Mutating an Antibody Fv Against the BRCT Domain of Human DNA Ligase 4

The target was the BRCT domain of human DNA ligase 4: KISNIFEDVEFCVMSGTDSQPKPDLENRIAEFGGYIVQNPGPDTYCVIAGSENIRVKNIILSNKHDVVKPAWLLECFKTKSFVPWQPRFM

The starting Fv, numbered sequentially along each chain, was: VH: QVQLVQSGAEVKKPGSSVKVSCKASGYTFTYGPISWVRQAPGQGLEWMGRINPSRGTTNYAQKFQGRVTITADKSTSTAYMELSSLRSEDTAVYYCARPARSIVNIDVLAYWGQGTTVTVSS VL: QSVLTQPPSASGTPGQRVTISCSGSSSNIGDNYVNWYQQLPGTAPKLLIYDNNKRARGVPDRFSGSKSGTSASLAISGLQSEDEADYYCAAWDASLDAYVFGGGIKLTVL

Folding the sequences together gives this model.
Amino acid sequence: KISNIFEDVEFCVMSGTDSQPKPDLENRIAEFGGYIVQNPGPDTYCVIAGSENIRVKNIILSNKHDVVKPAWLLECFKTKSFVPWQPRFM
Amino acid sequence: QVQLVQSGAEVKKPGSSVKVSCKASGYTFTYGPISWVRQAPGQGLEWMGRINPSRGTTNYAQKFQGRVTITADKSTSTAYMELSSLRSEDTAVYYCARPARSIVNIDVLAYWGQGTTVTVSS
Amino acid sequence: QSVLTQPPSASGTPGQRVTISCSGSSSNIGDNYVNWYQQLPGTAPKLLIYDNNKRARGVPDRFSGSKSGTSASLAISGLQSEDEADYYCAAWDASLDAYVFGGGIKLTVL
């Protein structure tokens, strides 16, 4: 156990980066109390995307979910706090 | 020990409804969704839908949209699946299933009820 | 028709390695993790493999899963008589917004 800042918070990780692959991000989310779905739904807090693909583009265009870069997660992990959205993370 | 215990077998006539219960124990009831999956005799598994018991939100497979209603009662740790306008092809075993806390991906159906046989005959 | 395609049956003899296939599309297996379920005769399904290749609690290491492109495989090494069961692949399908199963494959141990 590292933290519970994401307790009961649902994420969808669509992609990572070369240095932060999707499975590694998902495992870290779990260590901080969160859980993962493979497709975003009405209970999904945000979608994490490190790289663009057609699925990510469609979610951005639909405007149904906030799409956030892995850098946001890394800042949350580092500070052990729920960091507010900022343009550099989106 | 996580358990999902379902209600007993039902015999129904075409055009009626059935409501199957699934009582959960051994974990926090509001963690993750509860799914319903059916299996007609000699056939494969068919996902019907799920409910998030914490928020009450539902997601139904398109085939069952308009006929299925999935609900949850937090006070009794029980989920329900109601299927209306029954037809003979709805004869099946109905299962509830849900994720495990040890598995981060909550789409995964880690625990299953024993199944409830619903027979629809005229 | 099942969204995920599996052959209807397979067979093997004790000690053999068998491979069970599952074919899908970019909206399911291509983009999402594959899970595998075992159903012994007369029983509820049980989780066998999750997230492509992770074994569920209590599953022997002779069961392994893999995924390539839009296809997935379940391999069973050292086949035993108790492995005689139906095996289902499953994944979330983003286009259908639903969890989907393969049609199932009946494995017979001769």
């Amino acid at each position: 156990k590292i933290s519970n800042i994401f307790e009961d918070v649902e994420f969808c990780v669509m992609s990572g980066t070369d240095s932060q692959p999707k499975p590694d991000l998902e495992n870290r989310i779990a260590e901080f109390g969160g859980y993962i779905v493979q497709n975003p739904g009405p209970d999904t807090y945000c979608v994490i995307a490190g790289s663009e693909n057609i699925r990510v583009k469609n979610i951005i265009l639909s405007n149904k979910h906030d799409v956030v870069k892995p850098a946001w997660l890394l800042e949350c992990f580092k500070t052990k706090s729920f960091v507010p959205w900022q343009p550099r993370f989106m | 020990q996580v358990q999902l215990v379902q209600s007993g077998a039902e015999v129904k006539k075409p055009g009626s409804s059935v409501k199957v219960s699934c009582k959960a124990s051994g974990y926090t009831f509001t963690y993750g969704p509860i799914s319903w999956v059916r299996q007609a005799p000699g056939q494969g598994l068919e996902w019907m839908g799920r409910i998030n018991p914490s928020r009450g939100t539902t997601n139904y497979a398109q085939k069952f949209q308009g006929r299925v209603t999935i609900t949850a009662d937090k006070s009794t740790s029980t989920a329900y699946m109601e299927l209306s306008s029954l037809r003979s092809e709805d004869t099946a075993v109905y299962y509830c299933a849900r994720p495990a806390r040890s598995i981060v991906n909550i789409d995964v159906l880690a625990y299953w009820g024993q199944g409830t046989t619903v027979t629809v005959s005229s | 028709q099942s969204v995920l395609t599996q052959p209807p049956s397979a067979s093997g003899t004790p000690g053999q390695r068998v491979t069970i296939s599952c074919s899908g599309s970019s909206s399911n297996i291509g983009d999402n993790y594959v899970n595998w379920y075992q159903q012994l005769p007369g029983t509820a399904p049980k989780l066998l493999i999750y997230d492509n290749n992770k074994r569920a609690r209590g599953v022997p290491d002779r069961f392994s899963g893999s995924k390539s492109g839009t296809s997935a495989s379940l391999a069973i090494s050292g086949l035993q008589s108790e492995d005689e069961a139906d095996y289902y692949c499953a994944a979330w399908d983003a286009s259908l917004d639903a969890y989907v199963f393969g049609g199932g494959i009946k494995l017979t141990v001769l």

All structures were predicted, and the effect of each mutation was judged from a computed score for the interface rather than from an experiment.

1. The first mutant combined VH aspartate 107 to tryptophan in CDR-H3 with VL aspartate 31 to glycine and VL tyrosine 33 to tryptophan in CDR-L1. It was inferior by the score to the starting design, which remained the baseline. VH Asp107 had hydrogen-bonded to the backbone of target Gln38, and VL Asp31 had rested against target Arg55. VL Tyr33 had contacted target Lys22, Glu26 and Gln38, with a hydrogen bond to Glu26. The mutant could not be placed reliably on the target, and the decline could not be assigned to any one mutation.

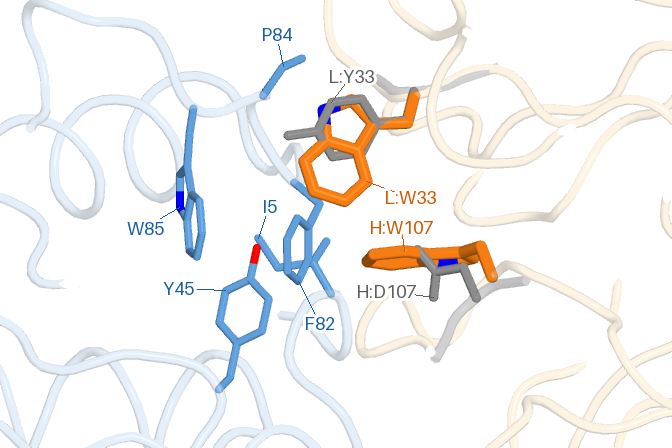
VL tyrosine 33 to tryptophan and VH aspartate 107 to tryptophan are shown with the old binder laid onto the new pose, old side chains in gray, new ones in orange, and target Ile5, Tyr45, Phe82, Pro84 and Trp85 in blue. Dashes in these pictures mark polar contacts in a single prediction; the description keeps to bonds found in a majority of the models.

2. Mutating VH threonine 57 to lysine in CDR-H2 gave a design inferior to the baseline, so threonine stayed. It had lain against target Asp43 and formed a hydrogen bond with it. Lysine offered a complementary charge, but no dependable binding pose emerged. A short hydroxyl-bearing side chain may have suited the spacing better than a long, flexible one.

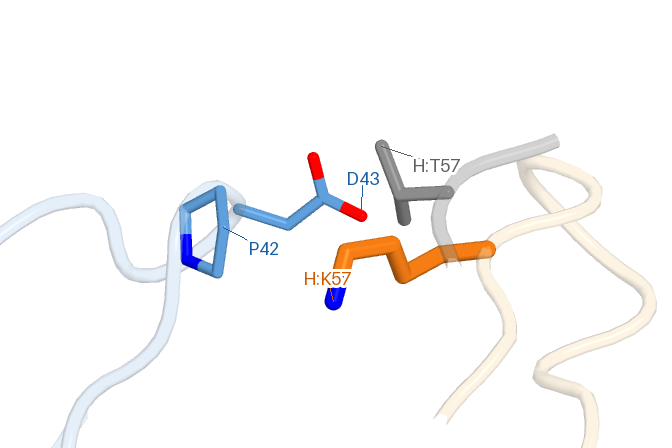
VH threonine 57 to lysine is shown beside target Pro42 and Asp43.

3. VL tyrosine 33 to histidine, in CDR-L1, proved inferior by the score and was dropped. Tyrosine had spanned target Lys22, Glu26 and Gln38 while hydrogen-bonding to Glu26. The mutant's pose was too uncertain to interpret, but histidine's smaller ring plausibly could not cover that surface and reach the carboxylate at once.

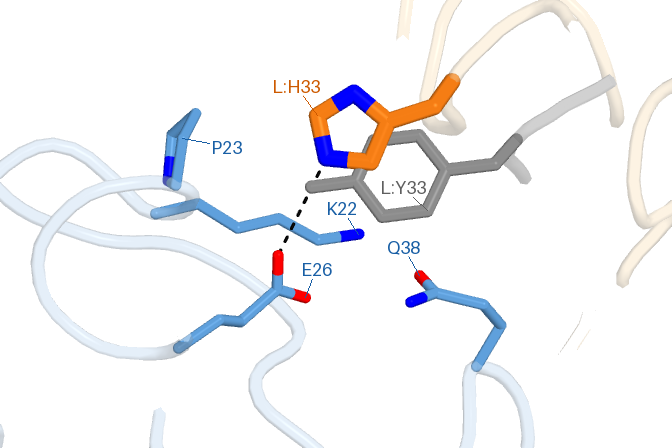
VL tyrosine 33 to histidine is shown with target Lys22, Pro23, Glu26 and Gln38.

4. Three mutations were made together: VH arginine 55 to tyrosine in CDR-H2, VH valine 104 to alanine in CDR-H3, and VL asparagine 32 to leucine in CDR-L1. By the score this mutant was far superior, and it became the baseline. VH Tyr55 still lay against target Asp43, although arginine's salt bridge was gone. VH Ala104 gave up valine's packing against target Ala30 and Ile36 but kept the backbone hydrogen bond with Ile36. VL Leu32 contacted target Gln38, as asparagine had. Elsewhere, VL Ala94 gained a backbone hydrogen bond to target Asn39, and VH Asn52 ceased to pack against target Asp43. The smaller residue in CDR-H3 may have let the Fv settle differently, but this mutant alone could not separate the three effects.

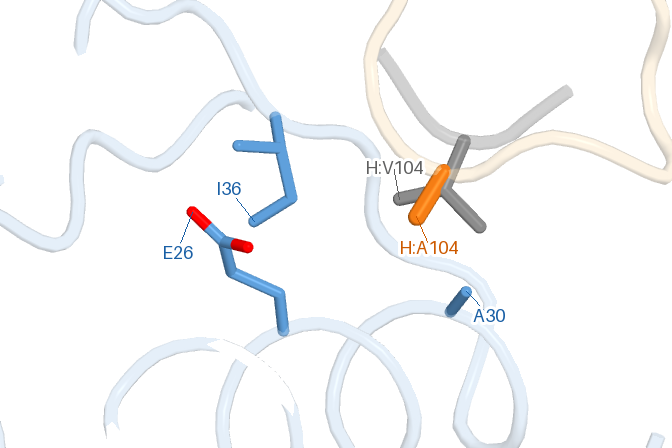
VH valine 104 to alanine is shown with target Glu26, Ala30 and Ile36.

5. With VL tryptophan 92 to histidine, in CDR-L3, the design was inferior to the new baseline and was not kept. Both rings contacted target Asn39. In the mutant, however, VL Ala94 lost its hydrogen bond to that residue, and VL Tyr33 left target Lys22. Packing gained between VH Asn52 and target Asp43, and between VH Ala104 and target Ile36, did not compensate, nor did the separation of VH Arg101 from the like charge of target Lys1. The larger indole probably helped hold the VL loops in position.

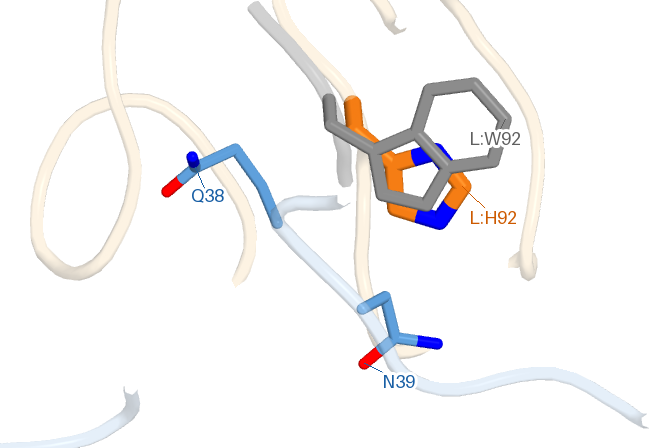
VL tryptophan 92 to histidine is shown next to target Gln38 and Asn39.

6. VH aspartate 107 to threonine, in CDR-H3, was far inferior by the score, and aspartate was retained. Where aspartate had hydrogen-bonded to the backbone of target Gln38, threonine only grazed that residue. VH Asn105 also lost its packing against Gln38, and VL Ala94 its bond to target Asn39, although VH Tyr31 gained contact with target Asp8. A carboxylate readily accepts a hydrogen bond from a backbone amide, and in this baseline that bond may have steadied the neighboring contacts.

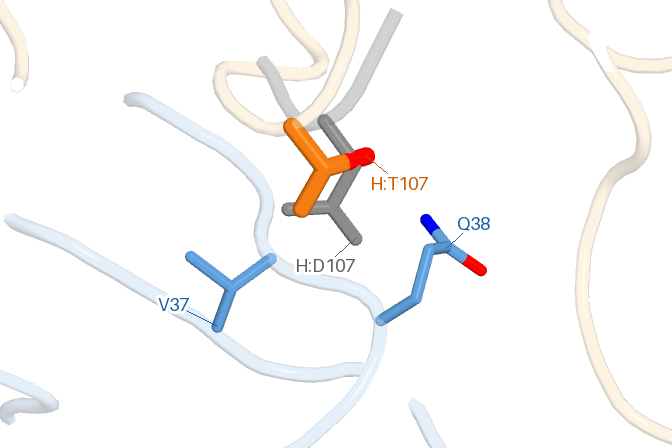
VH aspartate 107 to threonine is shown with target Val37 and Gln38.

7. Changing VL tyrosine 33 to glutamate produced a far inferior mutant, leaving the baseline in place. Glutamate formed a salt bridge with target Lys22 and still touched target Gln38, but it set a negative charge beside target Glu26, tyrosine's former hydrogen-bond partner. VH Arg101 gained a salt bridge with target Asp8, while VH Tyr31 lost its packing against target Tyr35 and VL Ala94 its bond to target Asn39. Repulsion and the loss of the ring apparently outweighed the new ion pairs.

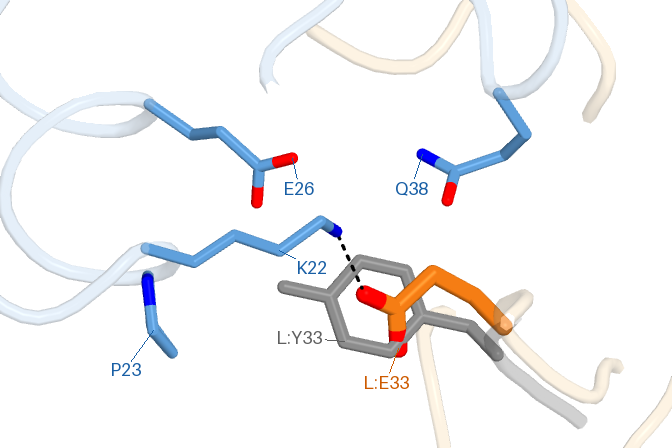
VL tyrosine 33 to glutamate is shown among target Lys22, Pro23, Glu26 and Gln38.

8. The mutation of VL leucine 32 to tyrosine, in CDR-L1, was far inferior by the score and was discarded. Leucine had rested on target Gln38, whereas the tyrosine mutant had no trustworthy pose. Since both asparagine and leucine had been accommodated here, excess bulk seemed a likelier cause than polarity.

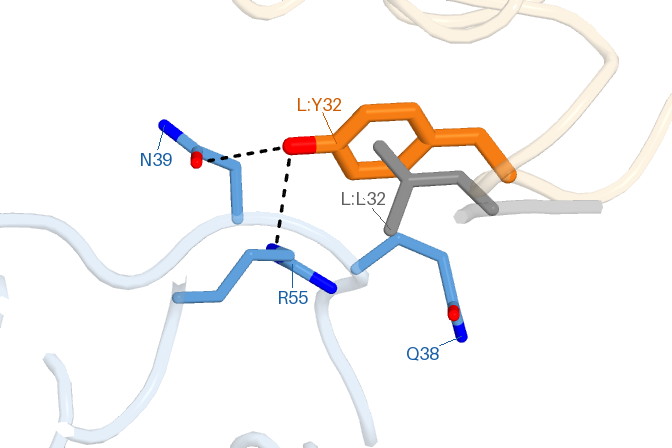
VL leucine 32 to tyrosine is shown near target Gln38, Asn39 and Arg55.

9. VH isoleucine 106 to alanine, in CDR-H3, was far superior by the score and was carried forward. Alanine kept the contact with target Tyr35 and the backbone hydrogen bond with target Ile36, but lost isoleucine's contact with target Val37. The bond from VL Ala94 to target Asn39 also disappeared. The contacts therefore did not explain the gain. One possibility was that a small, unbranched side chain let the loop pair more easily with the target strand.

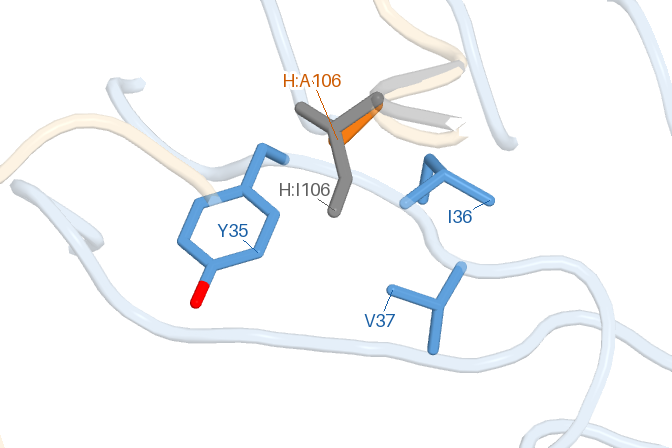
VH isoleucine 106 to alanine is shown alongside target Tyr35, Ile36 and Val37.

10. In CDR-H1, VH tyrosine 31 to isoleucine made the design far inferior to the baseline, and tyrosine was kept. It had lain against target Tyr35, but the mutant's placement was unreliable. A flat aromatic ring presumably matched the target's ring better than a shorter, branched side chain could.

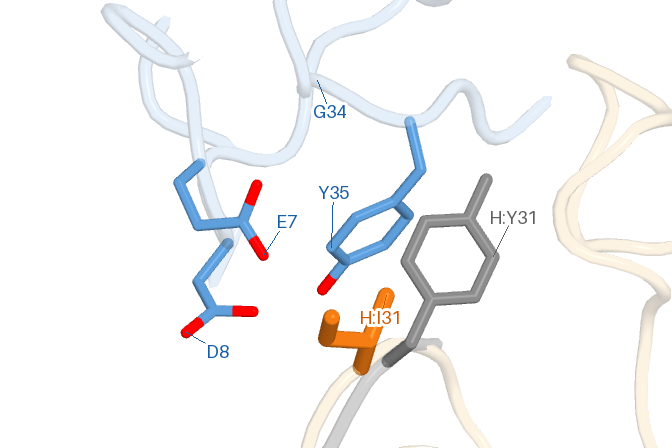
VH tyrosine 31 to isoleucine is shown with target Glu7, Asp8, Gly34 and Tyr35.

11. VH alanine 104 to valine restored the starting residue at this CDR-H3 position. The result was far inferior by the score, so alanine remained. Both residues contacted target Glu26 and made the backbone hydrogen bond with target Ile36, and valine added packing against target Ala30 and Ile36. However, VL Tyr33 lost its packing against target Lys22 and Glu26, and VL Asp31 left target Arg55. The extra bulk seemed to gain local contact at the expense of CDR-L1. This isolated mutation suggested that VH Ala104 had contributed to the gain in mutant 4.

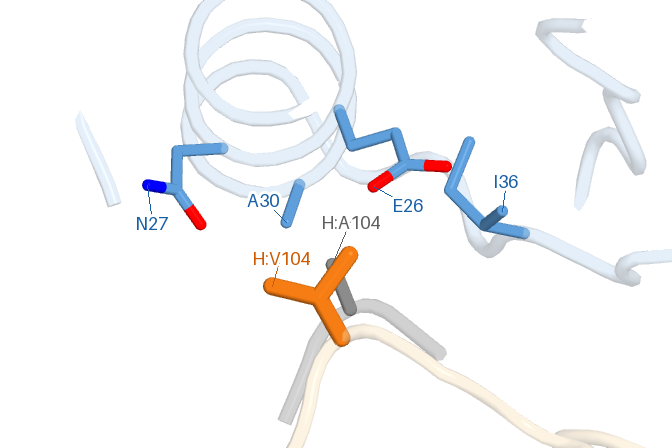
VH alanine 104 to valine is shown with target Glu26, Asn27, Ala30 and Ile36.

12. The mutant carrying VH asparagine 105 to histidine, in CDR-H3, was slightly superior by the score and became the baseline. Asparagine had contacted target Gln38, whereas histidine lay against target Glu26 and Ile36 and hydrogen-bonded to Glu26. VL Tyr33 gained contact with target Pro23, VL Trp92 reached target Gln38, and VL Ala94 regained its bond to target Asn39. In exchange, VH Asp107 lost its packing and hydrogen bond with target Gln38, and VL Asp31 its contact with target Arg55. This trade may explain why the margin was small.

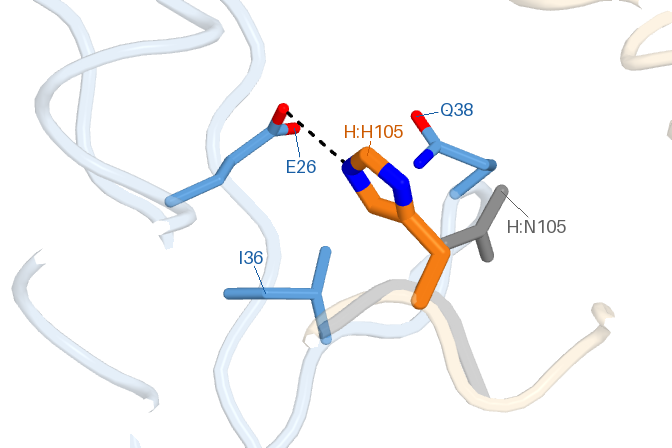
VH asparagine 105 to histidine is shown with target Glu26, Ile36 and Gln38.

13. VH tyrosine 55 to aspartate, in CDR-H2, yielded a far inferior design that was set aside. Tyrosine had rested against target Asp43, and no reliable pose was found for its replacement. Arginine and tyrosine could both reach that acidic residue without opposing its charge, while the shorter aspartate probably offered less surface and was repelled.

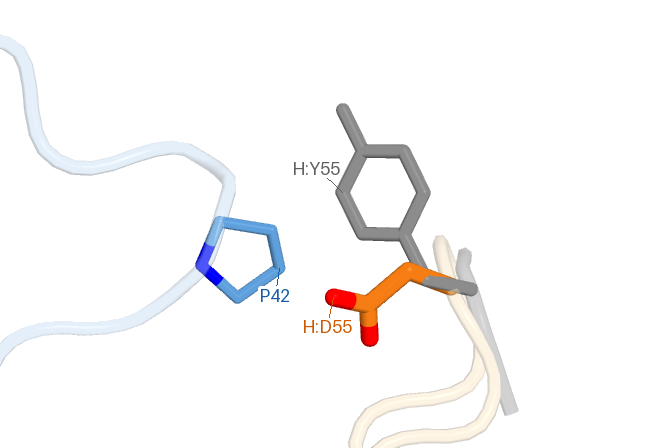
VH tyrosine 55 to aspartate is shown near target Pro42, with the old binder laid onto the new pose.

14. VH arginine 50 to tyrosine, in CDR-H2, was about equivalent by the score, and the baseline was unchanged. Arginine had only brushed target Val37, and tyrosine made no consistent contact with the target. VH Asp107 gained a hydrogen bond to target Gln38 without evident benefit. Neither side chain at position 50 appeared to contribute much.

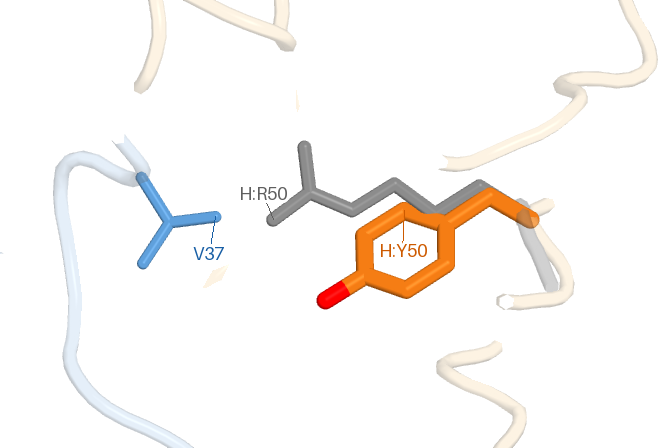
VH arginine 50 to tyrosine is shown with target Val37.

The best design was mutant 12, which was far superior to the start by the score and had a confidently predicted interface. It carried VH Tyr55, Ala104, His105 and Ala106, together with VL Leu32.

Its sequence was: VH: QVQLVQSGAEVKKPGSSVKVSCKASGYTFTYGPISWVRQAPGQGLEWMGRINPSYGTTNYAQKFQGRVTITADKSTSTAYMELSSLRSEDTAVYYCARPARSIAHADVLAYWGQGTTVTVSS VL: QSVLTQPPSASGTPGQRVTISCSGSSSNIGDLYVNWYQQLPGTAPKLLIYDNNKRARGVPDRFSGSKSGTSASLAISGLQSEDEADYYCAAWDASLDAYVFGGGIKLTVL

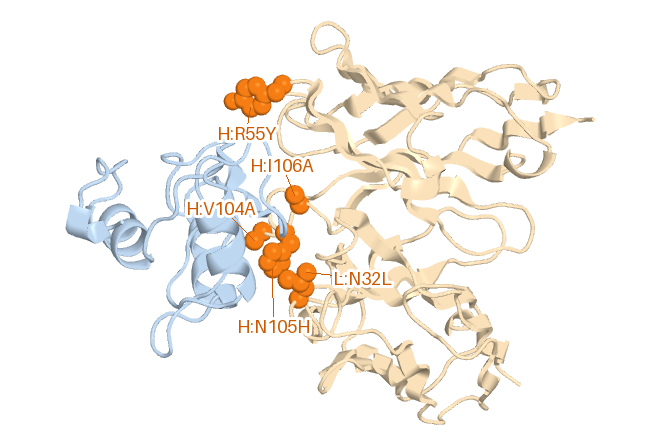
The whole final complex is shown with the target in pale blue, the binder in pale orange, and the side chains that differ from the start as orange spheres.

The predictions favored a CDR-H3 that paired its backbone with the target strand at Ile36, with alanine preferred to larger, branched residues at VH 104 and 106. Between them, VH His105 gave a slight advantage and reached target Glu26. Aspartate was preferred to threonine at VH 107, although its bond to target Gln38 was absent from the final model.

Around this center, the predictions favored large aromatic side chains: VH Tyr31 against target Tyr35, VL Tyr33 across target Lys22, Pro23, Glu26 and Gln38, and VL Trp92 against target Gln38 and Asn39. The medium-sized VL Leu32 also met Gln38, while VL Asp97 and the backbone of VL Ala94 hydrogen-bonded to Asn39. Target Asp43 was served by neutral partners, with hydrogen bonds from VH Asn52 and Thr57 and packing from VH Tyr55.

The predictions disfavored acidic residues facing target Glu26 or Asp43, lysine at VH 57, tyrosine at VL 32, and smaller replacements for the aromatic residues at the interface. An added local contact or salt bridge did not improve predicted binding when it cost the fit of the neighboring loops.